The target was a helix-turn-helix domain-containing protein from Gammaproteobacteria: MKHINSLSTTVSHLPGPQRLIRICEMLDLLNCSRTTLYRWVISGEFPAPKKRAGRTMGWTVTQYQQWLDNCC

The starting antibody Fv, numbered sequentially along each chain, was: VH: EVQLVQSGAEVKKPGESLKISCKGSGYNFTNSYIAWVRQMPGKGLEWMGMIFPRTSIIRYSPSFQGQVTISADKSITTAYLQWSSLKASDTAMYYCARLDADSDGYKIYWGQGTLVTVSS VL: DIVMTQTPLSSPVTLGQPASISCRSSQSLSNEYVKNSLSWLQQRPGQPPRLLIYKGSNRASGVPDRFSGSGAGTDFTLKISRVEAEDVGVYYCMQLASLPWTFGGGTKVEIK

The predicted pose of the binder on its target:
């Protein structure tokens, strides 16, 4: 039986600063293939991830949330 | 079953406008990229650009940017390739191709082609 | 733009003998999202292109197992183990790693 988590609703709406969503996590969130995610990024359908020294670090929660808001 | 049906062959004169079409069926039109590919007589394949109909984002090959217009009408599941002023060098076969956005992204489905002939 | 160099330009082959087509890219076709983002297409005379191989080595649905792809990075090969009459046509490699997407120049396979 599910217990009431009094903090879950409040905390789930607060993005963590500097938290990056990595490629594997993003695939799970979007329920898409790695190829699809890549194609969306290079076409402009999905925001480009943050990079450091040419390496993809991931997306901020803000980037993901802004994309969701535009889809809906 | 995925089908892409292109409009019929065209015979045109230089300076005329033209809009050719690619009607899709059997898939989610808005969740696929529609690409246009040129094949000049006796030559290879050239990617011209593509559109994602859900958002209408368009990407052109640099060689074709400003030379053609790609568009789509979601209500009739149709993509378009358009010239404002045709040149003899536009004589070619034009293919549309669908690339799935909701699979591994590897499937490519091709239309039958539209032959465009531009001559005086 | 990624330049795709395809050899040979023409491959006349005796029926039942193997054919081998090479494709070399000016840059790696792998990145941290996708690996070996190269497809092989077949274009029979008078027909649109048809997908044979994707991601370097995976056969598309309905493609006979006499077709195989291999390679990685910048060097890729399409092999036909035993050429049949229906295999006549032009074969193209196509990279899907970077926009603009680009094709090799094509290899004409014909029966001699």
């Amino acid at each position: 039986m599910k217990h009431i988590n009094s903090l879950s609703t409040t905390v789930s709406h607060l993005p963590g600063p500097q938290r990056l969503i990595r490629i594997c996590e993003m695939l799970d969130l979007l329920n898409c293939s790695r190829t699809t995610l890549y194609r969306w990024v290079i076409s402009g359908e999905f925001p480009a991830p943050k990079k450091r020294a040419g390496r993809t670090m991931g997306w901020t929660v803000t980037q993901y949330q802004q994309w969701l808001d535009n889809c809906c | 079953e995925v089908q892409l049906v292109q409009s019929g062959a065209e015979v045109k004169k230089p300076g005329e406008s033209l809009k050719i079409s690619c009607k899709g069926s059997g898939y989610n039109f808005t969740n696929s990229y529609i690409a246009w590919v040129r094949q000049m007589p006796g030559k290879g394949l050239e990617w011209m650009g593509m559109i994602f109909p859900r958002t209408s984002i368009i990407r052109y090959s640099p060689s074709f940017q400003g030379q053609v217009t790609i568009s789509a009408d979601k209500s009739i599941t149709t993509a378009y390739l358009q010239w404002s002023s045709l040149k003899a060098s536009d004589t070619a076969m034009y293919y549309c191709a669908r690339l799935d956005a909701d699979s591994d992204g590897y499937k490519i489905y091709w239309g039958q082609g539209t032959l465009v002939t531009v001559s005086s | 733009d990624i330049v795709m160099t395809q050899t040979p330009l023409s491959s006349p082959v005796t029926l039942g003998q193997p054919a081998s087509i090479s494709c070399r890219s000016s840059q790696s076709l792998s990145n941290e999202y996708v690996k070996n983002s190269l497809s092989w297409l077949q274009q029979r005379p008078g027909q649109p292109p048809r997908l044979l191989i994707y991601k370097g080595s995976n056969r598309a649905s309905g493609v006979p197992d006499r077709f195989s792809g291999s390679g990685a990075g910048t060097d890729f090969t399409l092999k036909i183990s035993r050429v049949e009459a229906e295999d006549v046509g032009v074969y193209y490699c196509m990279q899907l790693a970077s926009l603009p997407w680009t094709f090799g120049g094509g290899t004409k396979v014909e029966i001699k």

All the structures and outcomes here were computed, and none was tested at the bench.

We began with VL Y33F, in CDR-L1, and it was predicted to be neutral. The starting design had no reliable placement on the target. With the tyrosine hydroxyl removed, the model did settle on one: the ring lay against target I23, L37, Y38, P49 and W59, and the backbone hydrogen-bonded to target R34. That largely hydrophobic patch looked like a natural home for phenylalanine, but with no predicted gain, the starting sequence remained the working design.

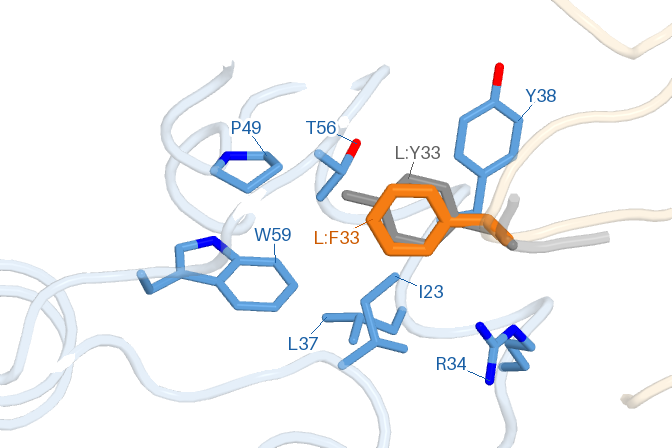
VL Y33F near target I23, L37, Y38 and W59, with the old side chain in gray, the new one in orange and target residues in blue. These views use one predicted model apiece and draw its polar contacts as dashes; the discussion ignores those that don't recur across predictions.

The second round tried VH D104W, in CDR-H3, and predicted binding was reduced. A small, negatively charged side chain had become a bulky aromatic one. Neither version could be placed on the target with certainty, so no particular contact could be blamed, and the aspartate stayed.

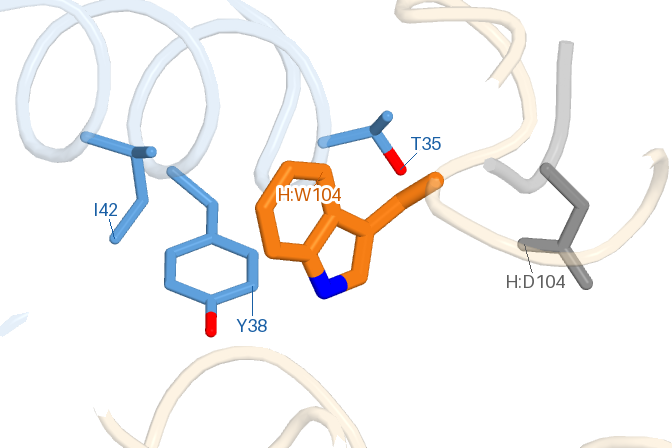
VH D104W with target T35, Y38 and I42, the old binder superimposed on the new pose.

Next came VH T55H + VL Y33E, a pair predicted to be deleterious. It put an imidazole into CDR-H2 and exchanged the CDR-L1 ring for a carboxylate. A charge would be poorly suited to the hydrophobic patch seen in round one, but the binding mode was uncertain, and either substitution could have been responsible.

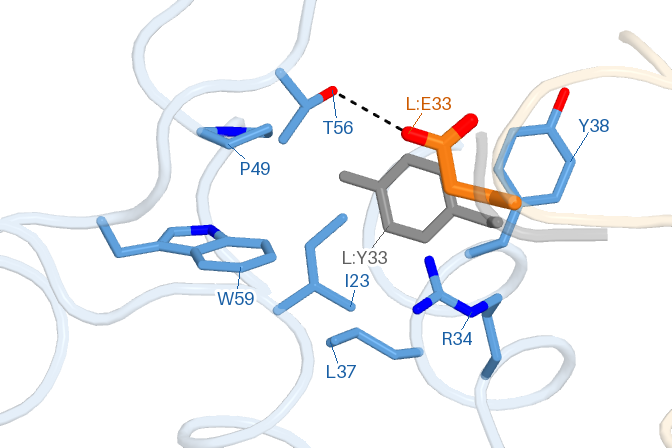
VL Y33E, shown with target I23, L37, Y38 and W59.

VL Y33V, tried on its own, was expected to reduce affinity. Valine kept the position hydrophobic, but it is short and branches close to the backbone. There was no dependable structure to inspect. Still, since phenylalanine had been tolerated, the comparison suggested that this position needed the reach or flat surface of a ring.

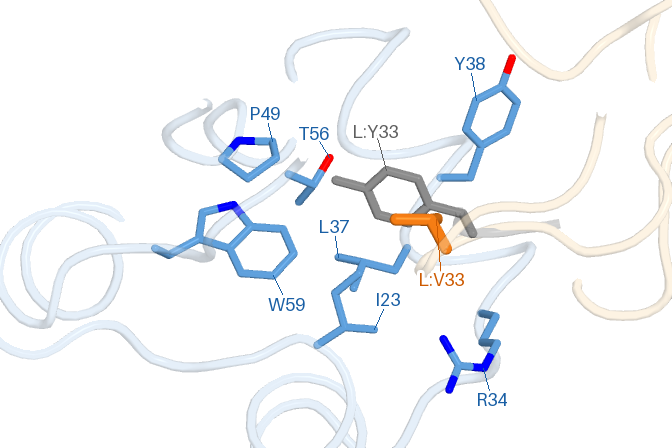
VL Y33V beside target I23, L37, Y38 and P49.

With VH D104N + VL V34K, the antibody was less likely to bind, by the model. Both substitutions made it more positive, one by removing an acid from CDR-H3 and the other by putting lysine at a hydrophobic position in CDR-L1. The complex was again poorly defined, leaving the cause open, and neither was kept.

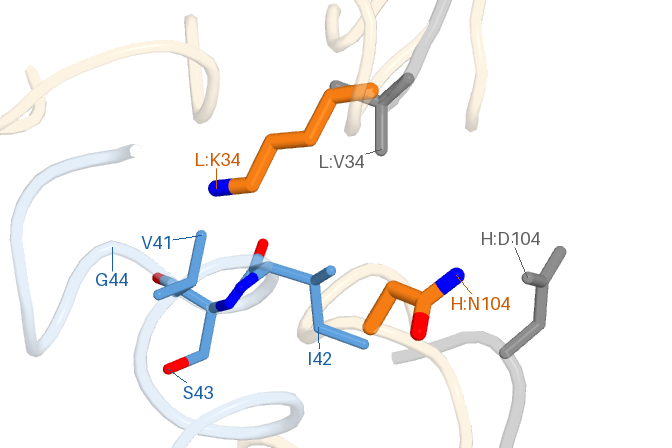
VH D104N + VL V34K with target V41, I42, S43 and G44, the old binder overlaid on the new pose.

Round six tested VH A101L, in CDR-H3, and predicted binding was improved. Where the alanine design had lacked a clear binding mode, the leucine now rested against target R39. Arginine carries a stretch of hydrocarbon beneath its charged tip, and leucine plausibly reached far enough to cover some of it. This variant became the working design.

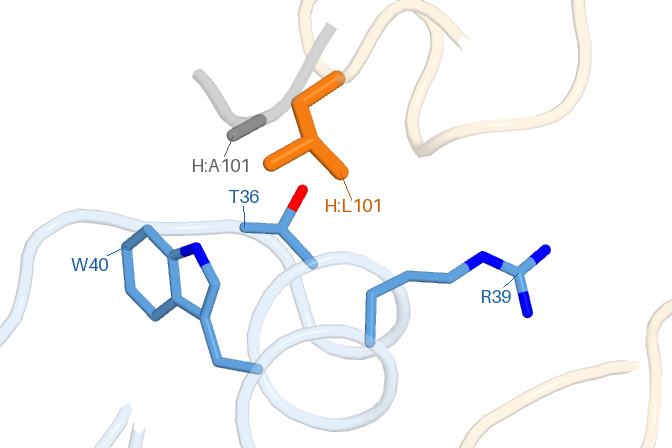
VH A101L among target T36, R39 and W40.

VH Y33F + VL Y33A followed, and the combination was predicted to be harmful. In the working design, VH Y33 of CDR-H1 lay against target R39 and S43, hydrogen-bonding to the backbone of the former and to the latter. VL Y33 touched target I23, L37 and Y38. The variant removed a hydroxyl from the first tyrosine and the whole ring from the second, and the model could no longer place it reliably. Lost hydrogen bonding, lost packing or both may have mattered, and both tyrosines were retained.

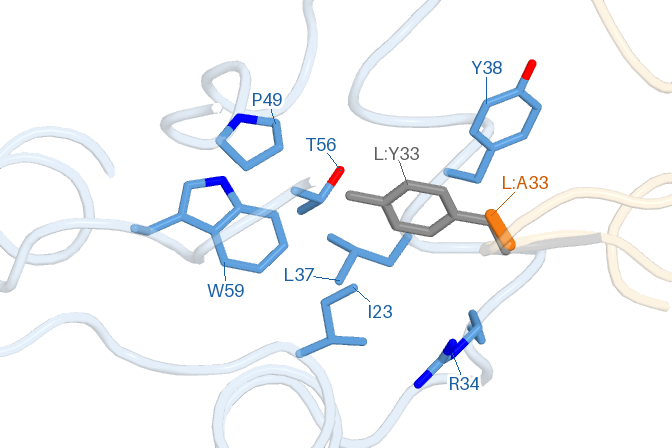
VL Y33A with target I23, L37, Y38 and W59.

Round eight brought VL E32D + VL Y33F, which was expected to enhance affinity. The shorter acid at VL 32 preserved the glutamate's interactions: a backbone hydrogen bond to target R34, and packing and hydrogen bonds with target T56. VL F33 kept the tyrosine's contacts, extended them to target P49, T56 and W59, and added its own backbone bond to target R34.

Elsewhere, VH L99, VH G105 and VL W101 picked up contacts with target R39, while VH D104 lost its interactions with target S33, T35 and T36. Better burial of a ring without its hydroxyl was a tempting explanation, but VL Y33F alone had been neutral in the starting background. The credit therefore belonged to the pair, and both were carried forward.

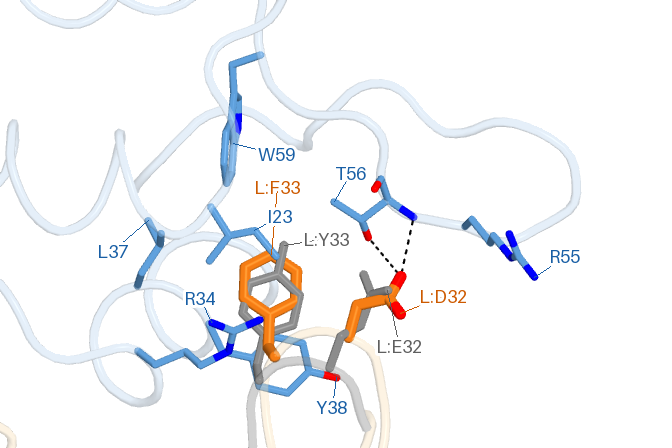
VL E32D + VL Y33F with target I23, R34, L37, Y38, T56 and W59.

Then came VH L101I, predicted to be strongly deleterious. Isoleucine still touched target R39, as leucine had, but neighboring contacts shifted. Hydrogen bonds from VH Y33 to target S43 and from VH T55 to target E45 disappeared, as did the packing of VH R59 against target S43, although VH R54 gained a salt bridge to target E45. Moving the branch closer to the backbone may have altered how the whole heavy chain sat. Leucine stayed.

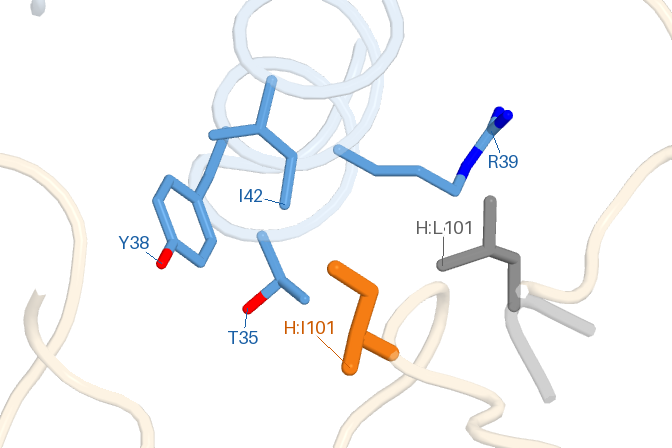
VH L101I with target T35, Y38, R39 and I42, the old binder superimposed on the new pose.

In round ten, VL N31S made the antibody far less likely to bind, by the model. This CDR-L1 asparagine had been hydrogen-bonded to target Y38, and with serine there was no longer a trustworthy arrangement of the complex. Serine can also form hydrogen bonds, but it probably lacked the reach and geometry of the amide. The working design was left as it was.

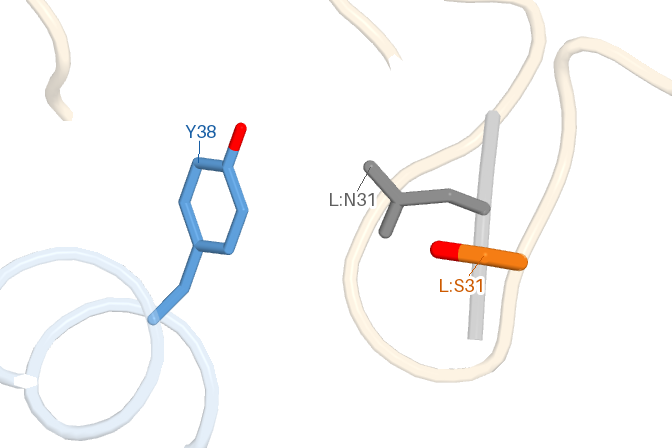
VL N31S next to target Y38.

The reversion VH L101A was expected to reduce affinity. Alanine gave up the packing against target R39. Its backbone formed a hydrogen bond to target T36, and VL N31 added packing with target Y38, but these apparently did not compensate. Leucine was kept, having now been favored over both a smaller residue and its own isomer, which suggested that size and shape each counted.

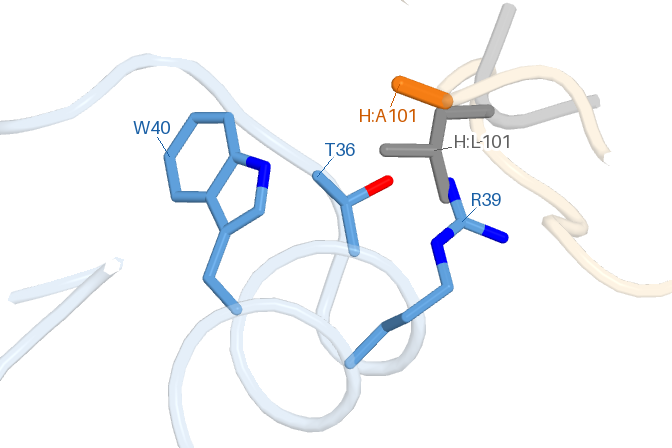
VH L101A, shown with target T36, R39 and W40.

With VH R54Y + VL N31Y, predicted binding was sharply reduced. VH R54, in CDR-H2, had only grazed target W40, whereas VL N31 had held its hydrogen bond to target Y38. The double-tyrosine variant had no well-defined placement. Round ten made the loss of the asparagine a reasonable suspect, though removal of the arginine could also have contributed. Neither substitution was adopted.

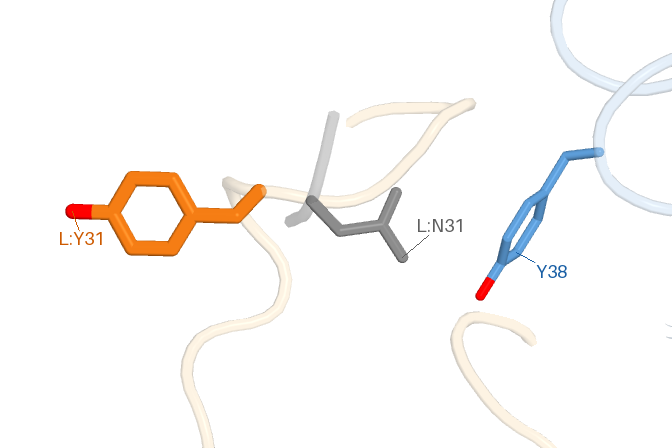
VL N31Y and target Y38, with the variant overlaid on the earlier design's pose.

Round thirteen turned to CDR-L3 with VL A97L, which was predicted to be beneficial. Alanine had engaged target Y38 only through a backbone hydrogen bond. Leucine kept that bond and also laid its side chain against the tyrosine. Nearby, VL N31 gained packing with target Y38 and VL L96 a backbone bond to target R39, while VL W101 lost its contact with that arginine. Fuller enclosure of the aromatic side chain seemed the likely benefit, and the leucine joined the working design.

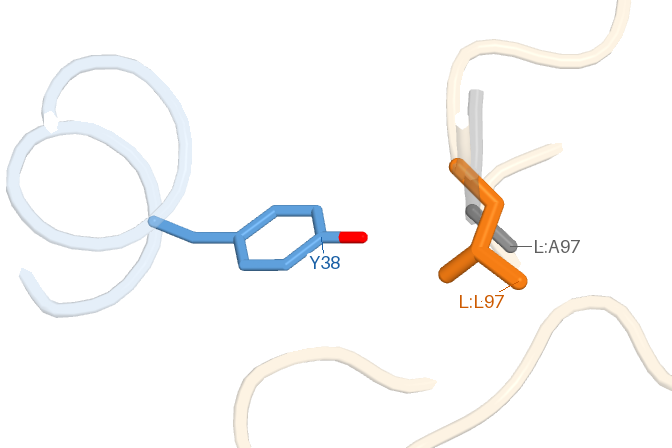
VL A97L beside target Y38.

VH F52A, in CDR-H2, was predicted to be helpful. Phenylalanine had rested against target E45, and alanine still did. With the ring gone, VH R54 formed a salt bridge to that glutamate, and VH Y33 gained a hydrogen bond and packing with it, while giving up packing against target S43. The bulky nonpolar ring had presumably kept better partners from the carboxylate. The alanine was carried forward.

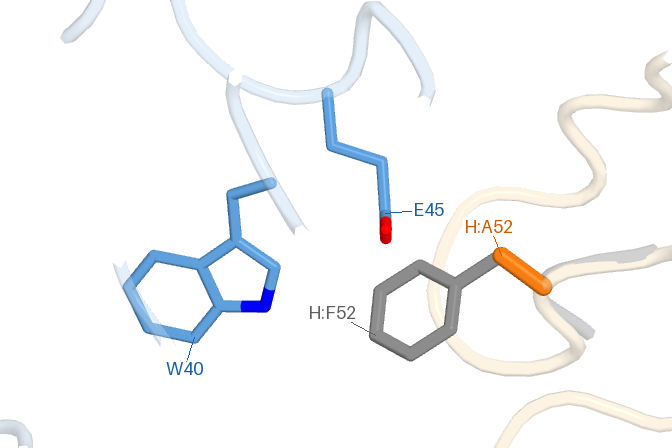
VH F52A with target W40 and E45.

In that background came the reversion VL L97A, and predicted binding was reduced. The backbone hydrogen bond to target Y38 survived, but both VL 97 and VL N31 stopped packing against that residue. VH D104 also lost a backbone bond to target T35, while VH Y33 regained packing with target S43. This supported the idea that the leucine side chain contributed by covering target Y38, and it remained in place.

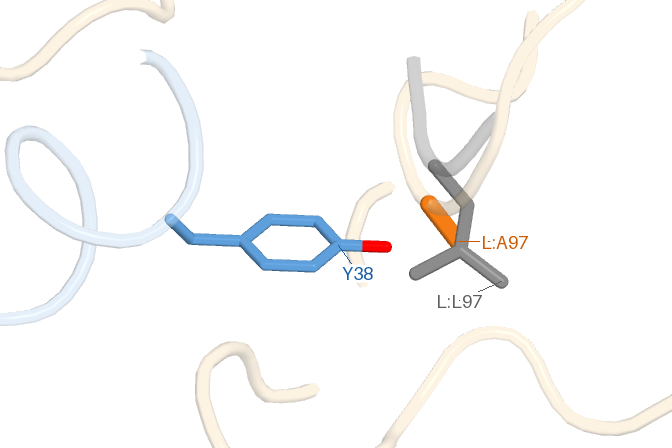
VL L97A beside target Y38.

Round sixteen combined VH T55Y + VL N31D and was expected to reduce affinity greatly. VH T55 had hydrogen-bonded to target E45; tyrosine touched target E45 and C71 but made no such bond. Aspartate at VL 31 lacked the asparagine's hydrogen-bond donor and hardly met target Y38. The VH R54 salt bridge, the VH D104 backbone bond and the contact of VL F33 with target T56 also went, against some added packing on target I42 and S43. Two polar interactions had been disturbed at once, so their shares of the damage could not be separated, and the pair was dropped.

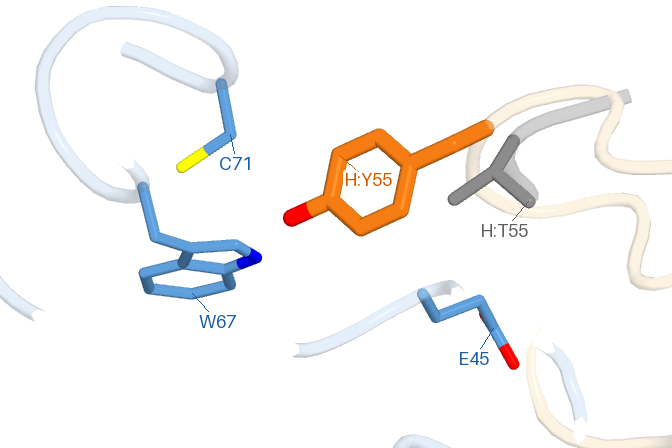
VH T55Y with target E45, W67 and C71.

The best design overall was the one from round fourteen, carrying VH F52A + VH A101L + VL E32D + VL Y33F + VL A97L. Its predicted binding was greatly improved over the start, and its interface was modelled with confidence.

Its sequence was: VH: EVQLVQSGAEVKKPGESLKISCKGSGYNFTNSYIAWVRQMPGKGLEWMGMIAPRTSIIRYSPSFQGQVTISADKSITTAYLQWSSLKASDTAMYYCARLDLDSDGYKIYWGQGTLVTVSS VL: DIVMTQTPLSSPVTLGQPASISCRSSQSLSNDFVKNSLSWLQQRPGQPPRLLIYKGSNRASGVPDRFSGSGAGTDFTLKISRVEAEDVGVYYCMQLLSLPWTFGGGTKVEIK

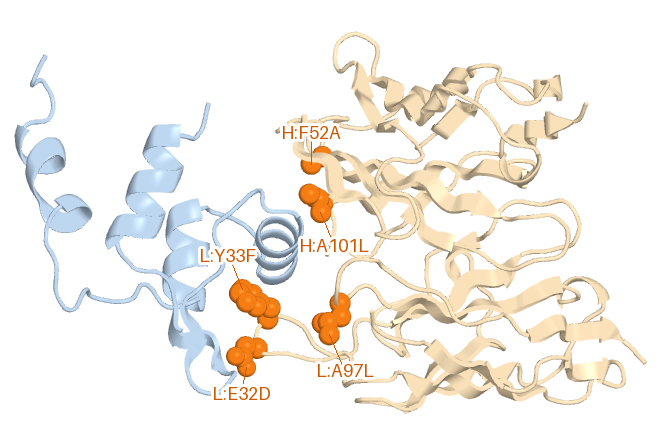
The whole final complex, with the target in pale blue, the binder in pale orange and the side chains that differ from the start as orange spheres.

So what did this target want from a binder? Around target Y38 and the adjoining hydrophobic patch, the predictions favored an aromatic ring at VL 33, a leucine at VL 97 and a hydrogen-bonding asparagine at VL 31. The ring did best as phenylalanine paired with aspartate at VL 32, which held target T56. At target R39, they favored leucine at VH 101, supported by packing from VH Y33 and VH L99 and by backbone bonds from both CDR3 loops. At target E45, they favored a small residue at VH 52, apparently leaving room for the polar groups of VH Y33, R54 and T55.

The predictions argued against alanine or isoleucine at VH 101, alanine at VL 97, valine at VL 33 and tryptophan at VH 104. Every variant that replaced VL N31 fared much worse, although only serine was tested alone, and replacements of VH T55 were disfavored only as parts of pairs. Overall, the model preferred well-shaped hydrophobic cover for target Y38 and R39, with their hydrogen bonds preserved, and an uncrowded polar setting for target E45.